Designing a minibinder for a Copia-like N-terminal domain protein

The target is a retrotransposon Copia-like N-terminal domain-containing protein from the Pentapetalae, a group of flowering plants. The sequence used here may be just one domain of it.

Target sequence: MTGKEKTSPKFEDPNHPLYLHHSDHPGVVLVSQPLAEDNYSTWSRAMMMALRAKNKVGFVDGSLEKPGSSSADELQQWNRCNDMVKSWLLNSLSREIAPSVIYCDLALEIWALEIWVELKERF

The binder is an 85-residue minibinder that starts as: SLEEIRRLLDELLRELEDLGDEAMYIVMKYLKEAFEKNPNSKSVIRAIKFALEQYIKELKKKGDSEAIRRIIRVARKIIRAIEAQ

A model of the two together, with the target as the first chain:
Amino acid sequence: MTGKEKTSPKFEDPNHPLYLHHSDHPGVVLVSQPLAEDNYSTWSRAMMMALRAKNKVGFVDGSLEKPGSSSADELQQWNRCNDMVKSWLLNSLSREIAPSVIYCDLALEIWALEIWVELKERF
Amino acid sequence: SLEEIRRLLDELLRELEDLGDEAMYIVMKYLKEAFEKNPNSKSVIRAIKFALEQYIKELKKKGDSEAIRRIIRVARKIIRAIEAQ
């Protein structure tokens, strides 16, 4: 055992939606300009482009459903990907709204809530 | 049903537009579109419920107008329809 996490060979396919490239880590900054009250359109477009390039849009548009507990390998890998996307979204905040979103289980919940929290004071 | 949820989301979007709550309108429009593309997604349905629960809490802090009461009623109908799934 090389100390590497045991993963199913299918998750090593770069085209698989649960694939994680070795350069993917929680500290990666996907969007150079954090979400702010005046840049939602630009920010959302840039974030979507970055997530699409990493084949992770399914975590924020609902197309990639969380597996059931009977699929232990898939559930474990899905959770790693979901946590990775959550980390990338948290890195995109312009202010400290982490207490509002840190307890969200789903990247999609963080996506929705961080947009609302940033935008609601503008209008 | 899923058709009921869709219909209620459309009603909610109209009420949000009438109230002028652009931030929640943007969020709920995104979630409705995700729901239409993936109507059986438990993740989308859960995110809708979560967003509405947080919104109801915020609206109760802002006051008690007829527009606010209408939105809370529609939001609660959506949550109940989701919980019945």

The site is largely helical. The target's L108, W111, A112, L113, I115, W116 and L119 form a hydrophobic surface, joined by Y40, M48 and F123. Around it lie acidic D105 and E109, basic K120, and a stretch from V60 to E65 that offers hydrogen bonds. The binder meets this site with its second and third helices and the loop between them.

All structures and binding effects here are predictions from modelled interfaces, not measurements. Each candidate carries one or more substitutions in the binder and is compared with the baseline, the best design so far.

The first candidate is A23R. Honestly, this mutant looks like a large step backward in predicted binding. The binder's A23, in helix 2, sits against the target's L119 and K120, and with arginine there the complex cannot be modelled reliably. A long, positive side chain probably finds too little room, and a lysine is an unwelcoming neighbor. The baseline stays.

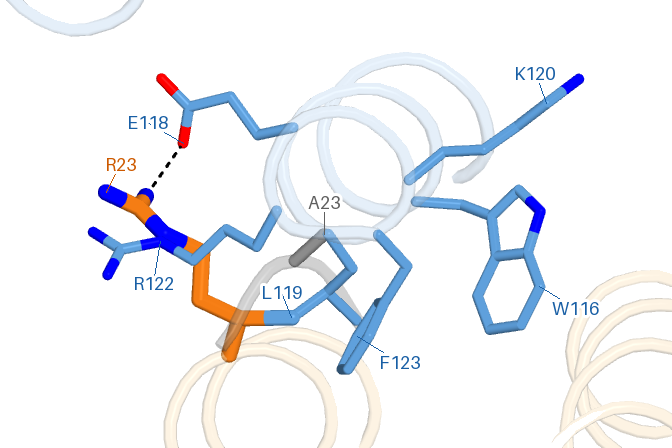
A23R beside the target's L119, K120 and F123, with the old side chain in gray, the new one in orange and target residues in blue. Each close-up shows one of several predicted models, with close polar atoms joined by dashes; the discussion ignores those that don't recur across predictions.

Bearing E22I and R46Y, the binder is predicted to bind less strongly. Position 22, in helix 2, touches the target's F123 either way. In helix 3, R46 forms salt bridges with the target's D105 and E109 and leans on L106, whereas tyrosine only grazes E109. The binder's N38 also loses its hydrogen bond to the target. Giving up the acidic patch plausibly hurts, though the substitutions are not tested separately. Neither is kept.

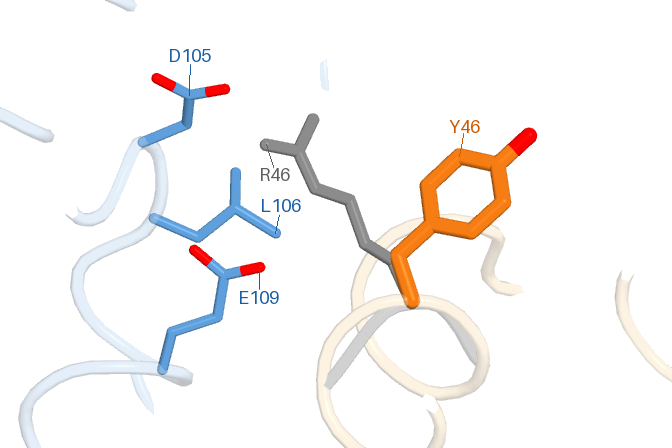
R46Y with the target's D105, L106 and E109.

Next come E22Q, I26R and Y30F, which the model estimates to diminish binding sharply. No dependable complex emerges, so we can reason only from the old contacts in helix 2. E22 touches the target's F123, I26 lies against Y40 and L119, and Y30 nestles against M48 and W111 while hydrogen bonding to the backbone of V60. Arginine would put a charge among hydrophobic groups, and phenylalanine lacks tyrosine's hydroxyl. Either could be costly, and all three substitutions are dropped.

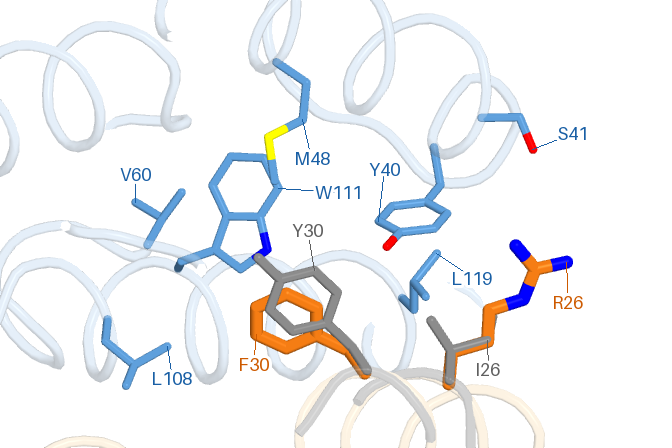
Y30F and I26R among the target's Y40, M48, V60, W111 and L119.

The thing to know about E58S is that it leaves the predicted interaction about where it was. The binder's E58, in helix 3, touches the target's W116 and forms a salt bridge with K120. Serine keeps the first contact and loses the second, which suggests that this salt bridge contributes little. Charge pairs often gain little when water competes for them. The baseline keeps E58.

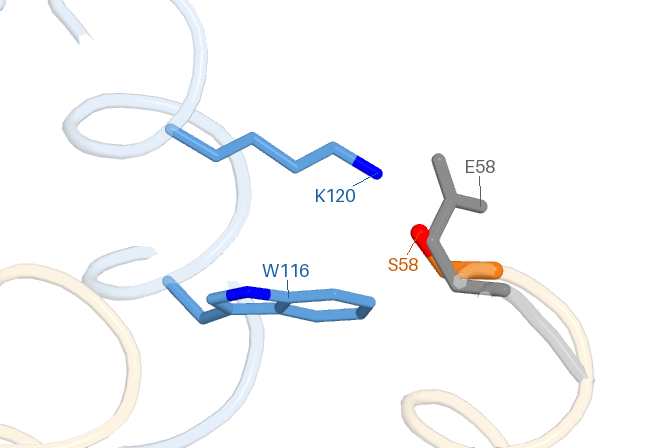
E58S with the target's W116 and K120.

Judged against the baseline, the variant with Y30L and Y55F has a much looser predicted hold, and its placement on the target is uncertain. Leucine at binder position 30 can supply neither the ring that meets the target's M48 and W111 nor the hydrogen bond to V60. Phenylalanine at 55, in helix 3, preserves the ring that faces the target's W116. Y30L is thus the likelier cause, but the pair cannot prove it. Both are set aside.

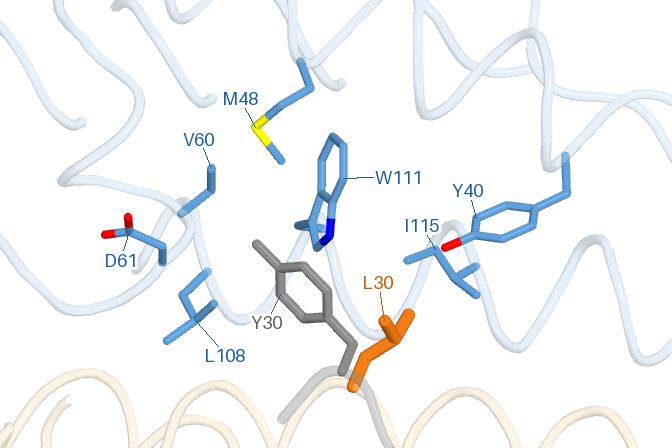
Y30L with the target's M48, V60 and W111.

The F50L mutant looks like an improvement in predicted binding. The binder's F50, in helix 3, touches the target's C104, E109 and L113. Leucine keeps E109 and L113 but gives up C104, while the binder's A47 gains contact with E109. A smaller hydrophobic side chain may let the helix settle more comfortably, so touching more residues need not mean a better fit. F50L enters the baseline.

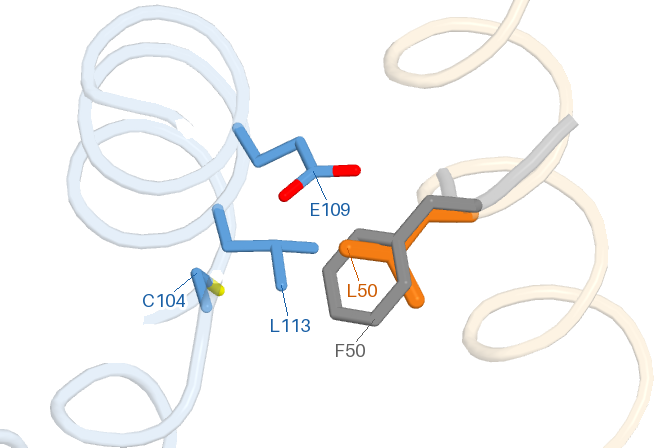
F50L with the target's C104, E109 and L113.

With R46Q and Y55F together, the binder is expected to bind more strongly. Glutamine at 46 gives up the salt bridges to the target's D105 and E109, but it still touches L106 and now lies against E109 and hydrogen bonds to it. A neutral polar group can apparently serve this patch. Position 55 stays on the target's W116 without its hydroxyl. Neither substitution can claim the gain alone, and both are carried forward.

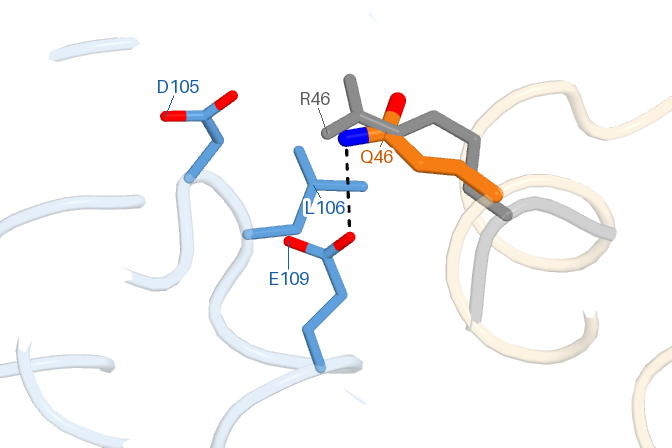
R46Q with the target's D105, L106 and E109.

For N38R with E58D, the model estimates a steep drop in binding. The binder's N38, in the connecting loop, hydrogen bonds to the backbone of the target's D61 and touches G62 and S63. Arginine retains only S63. Aspartate at 58 stays on the target's W116 but loses the salt bridge to K120. Since E58S shed that bridge at no clear cost, suspicion falls on N38R. The baseline is unchanged.

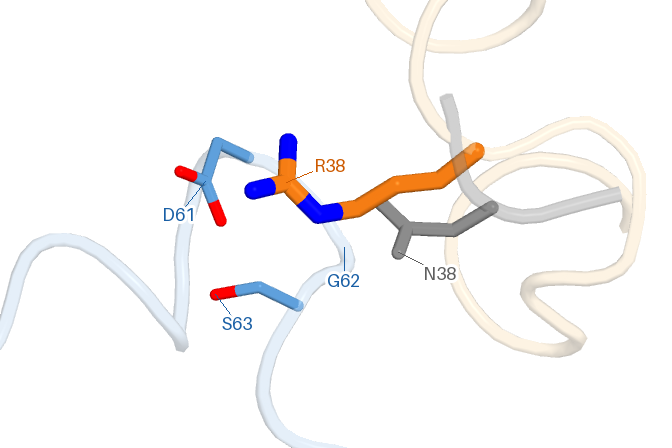
N38R with the target's D61, G62 and S63.

Taken together, L31F, A47L and F55M greatly weaken the predicted interaction, leaving no trustworthy complex. In the baseline, the binder's L31 in helix 2 and A47 in helix 3 both touch the target's L108, with L31 also reaching A112 and A47 reaching E109. Enlarging both may crowd this spot, while methionine at 55 removes a ring from beside the target's W116. The effects cannot be separated, and none of the substitutions is retained.

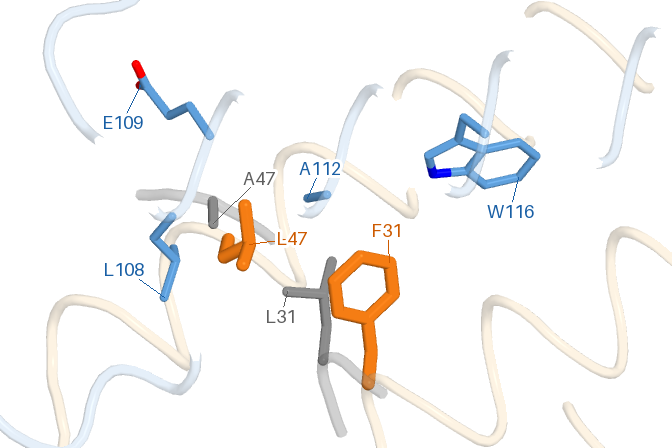
A47L and L31F with the target's L108, E109 and A112.

Compared with the baseline, the F55H variant's modelled hold is far looser, with no convincing placement on the target. The binder's F55 rests on the target's W116, as tyrosine did before it. Histidine is aromatic too, but smaller and more polar, so this position seems to prefer a larger, more hydrophobic ring. F55 stays.

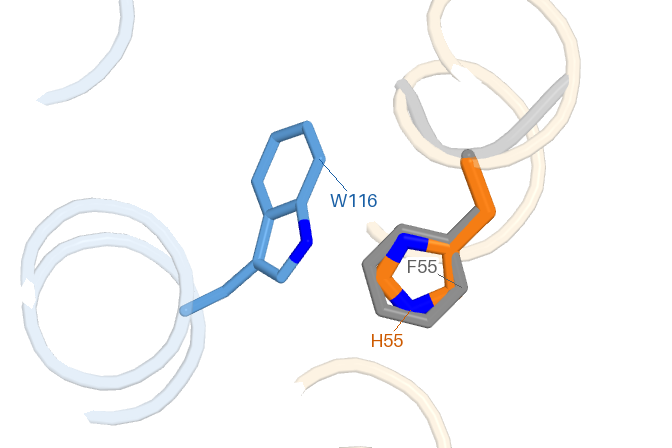
F55H, laid onto the earlier design's pose, beside the target's W116.

The mutant with Y30M and Q46R looks, by prediction, like a major step backward. Again there is no reliable complex to inspect. Methionine removes the ring that meets the target's M48 and W111 and the hydroxyl available to V60. Arginine replaces the glutamine bonded to the target's E109, but earlier baselines accommodated it, so Y30M is the more probable cause. Neither is adopted.

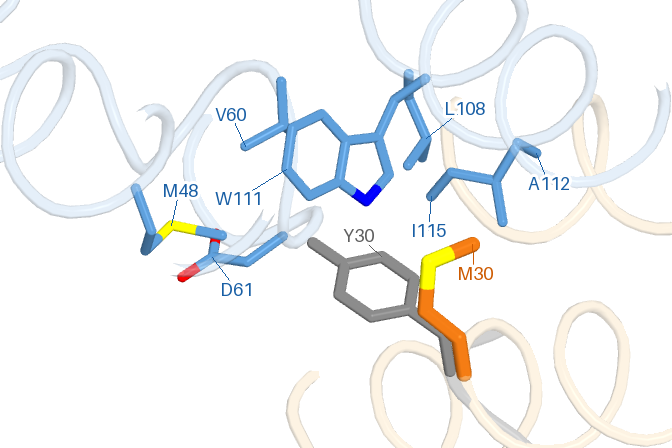
Y30M with the target's M48, V60 and W111.

Bearing N38R alone, the binder is predicted to bind much less strongly. It loses the hydrogen bond to the target's D61 backbone and the contact with G62, keeping S63. A new hydrogen bond from the binder's S43 to the target's E65 does not compensate. On this baseline N38R needs no help from E58D to do harm, perhaps because the short asparagine fits the target's backbone more closely. N38 remains.

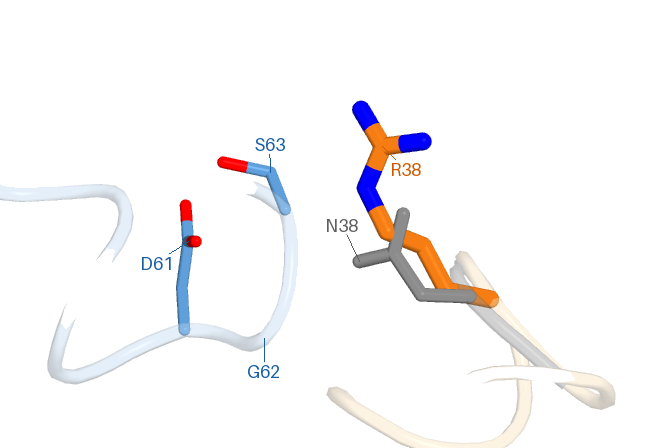
N38R on its own, with the target's D61, G62 and S63.

The model estimates that L50F, a return to the starting residue, diminishes binding markedly. Phenylalanine regains the target's C104 and keeps E109 and L113, but the binder's Q46 and A47 no longer pack against E109. This echoes the F50L result and suggests that, in this setting, the ring holds its neighbors away from the target. Leucine stays.

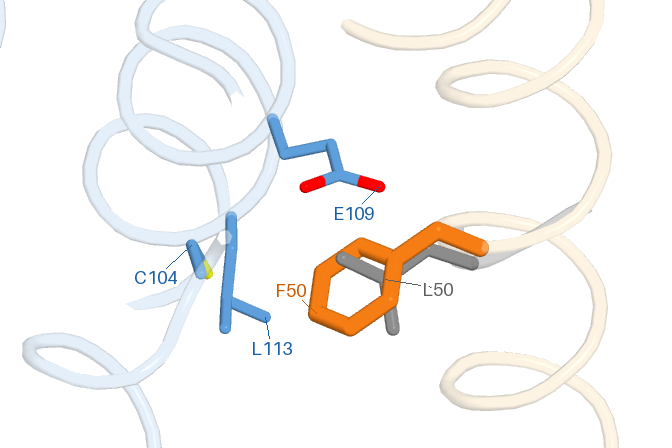
L50F with the target's C104, E109 and L113.

The thing to know about Q46R, A51M and E58D together is that they strengthen the predicted interaction. The binder's A51, in helix 3, scarcely reaches the target's L113, whereas methionine spreads over A112, L113 and W116. R46 restores the salt bridges to the target's D105 and E109, and D58 keeps W116 while losing K120. The binder's L50 and Q54 lose contact with L113, and A47 with E109. Covering hydrophobic surface with a flexible methionine is an attractive explanation, but no variant isolates it. All three join the baseline.

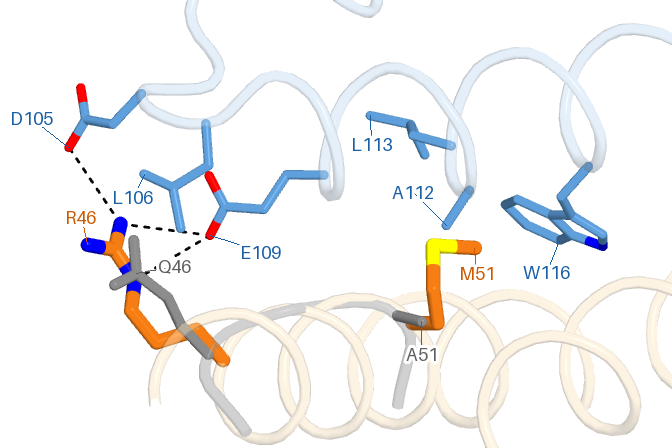
Q46R and A51M with the target's D105, L106, E109, A112, L113 and W116.

Judged against this baseline, the A34Q variant's predicted hold is neither firmer nor looser. Alanine at 34, in helix 2, hardly meets the target's D61. Glutamine lies against it, but the binder's N38 loses its contacts with the target's G62 and S63. The gain and loss may simply cancel, and A34 is retained.

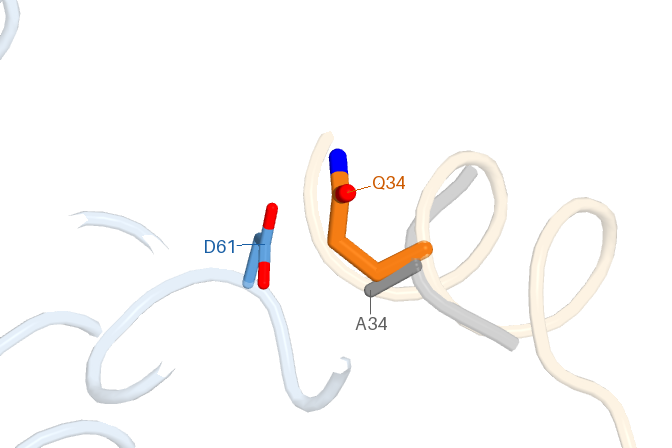
A34Q beside the target's D61.

By itself, the Y30M mutant looks like a step backward in modelled binding. Methionine keeps the target's W111 and picks up A112 and I115, but loses M48 and the hydrogen bond to the V60 backbone. Hydrophobic contact alone apparently cannot replace a side chain that offers both a ring and a hydroxyl. Y30 stays.

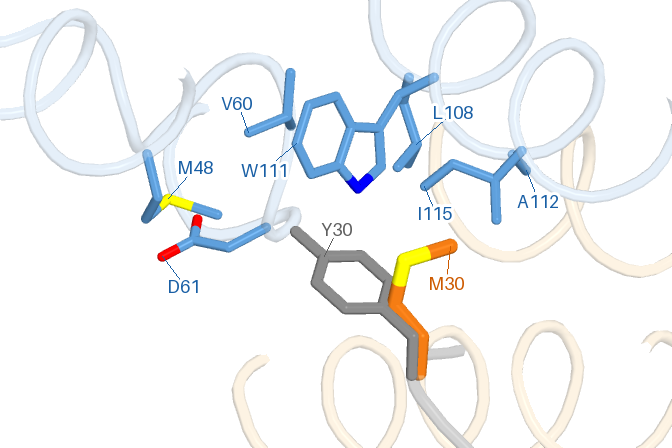
Y30M on its own, with the target's M48, V60, W111, A112 and I115.

Bearing N38R and L50F, the binder is predicted to bind with about unchanged strength. R38 keeps the target's S63 and loses G62, F50 adds C104 and L113 to its contact with E109, and the binder's S43 gains hydrogen bonds to the target's E65. Each substitution was very costly on the previous baseline. In this one N38 has no hydrogen bond to D61 to lose, which may matter, but the contacts do not fully explain the difference. The lesson is that a substitution's effect can depend on its surroundings. The baseline stands.

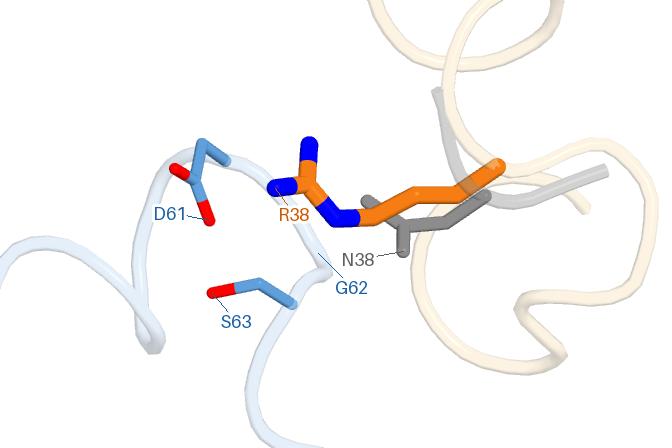
N38R, from the candidate that also carries L50F, with the target's D61, G62 and S63.

The best design overall differs from the start by F50L, A51M, Y55F and E58D, with position 46 back at arginine. It is predicted to bind far better than the starting design, and its interface is modelled with confidence.

Final sequence: SLEEIRRLLDELLRELEDLGDEAMYIVMKYLKEAFEKNPNSKSVIRAIKLMLEQFIKDLKKKGDSEAIRRIIRVARKIIRAIEAQ

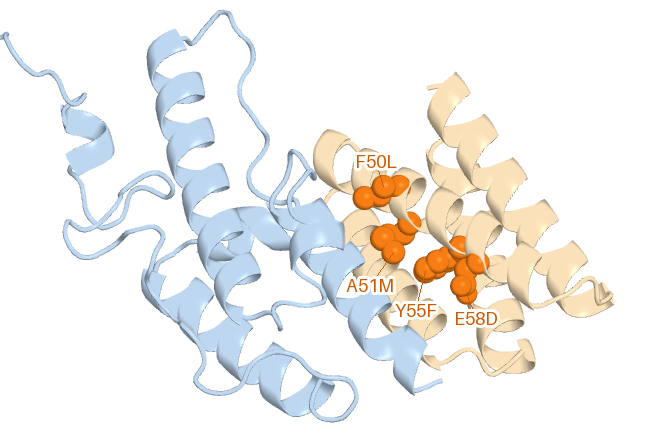
The whole final complex, with the target in pale blue, the binder in pale orange and the side chains that differ from the start as orange spheres.

For this target, the predictions favor a close hydrophobic fit with polar contacts around it. In binder helix 2, they favor a small residue at 23 against the target's L119 and K120, and tyrosine at 30 to meet M48, W111 and the V60 backbone. The best design also keeps hydrophobic M24, I26, V27 and L31 along the target's helical surface. In helix 3, it pairs leucine at 50 with methionine at 51, which covers the target's A112, L113 and W116, and places phenylalanine at 55 against W116.

At the polar margins, the predictions favor arginine or glutamine at binder position 46, facing the target's E109. The binder's S41 and K42 hydrogen bond to the target's E65, asparagine is the safer choice at 38, and position 58 appears not to need a salt bridge to the target's K120. The predictions argue against arginine at 23, histidine at 55 and replacing Y30. Arginine at 38 and phenylalanine at 50 are risky, depending on the rest of the design. Tyrosine at 46, a charge at 26 and extra bulk at 31 and 47 also call for caution, though each fared poorly only alongside other substitutions.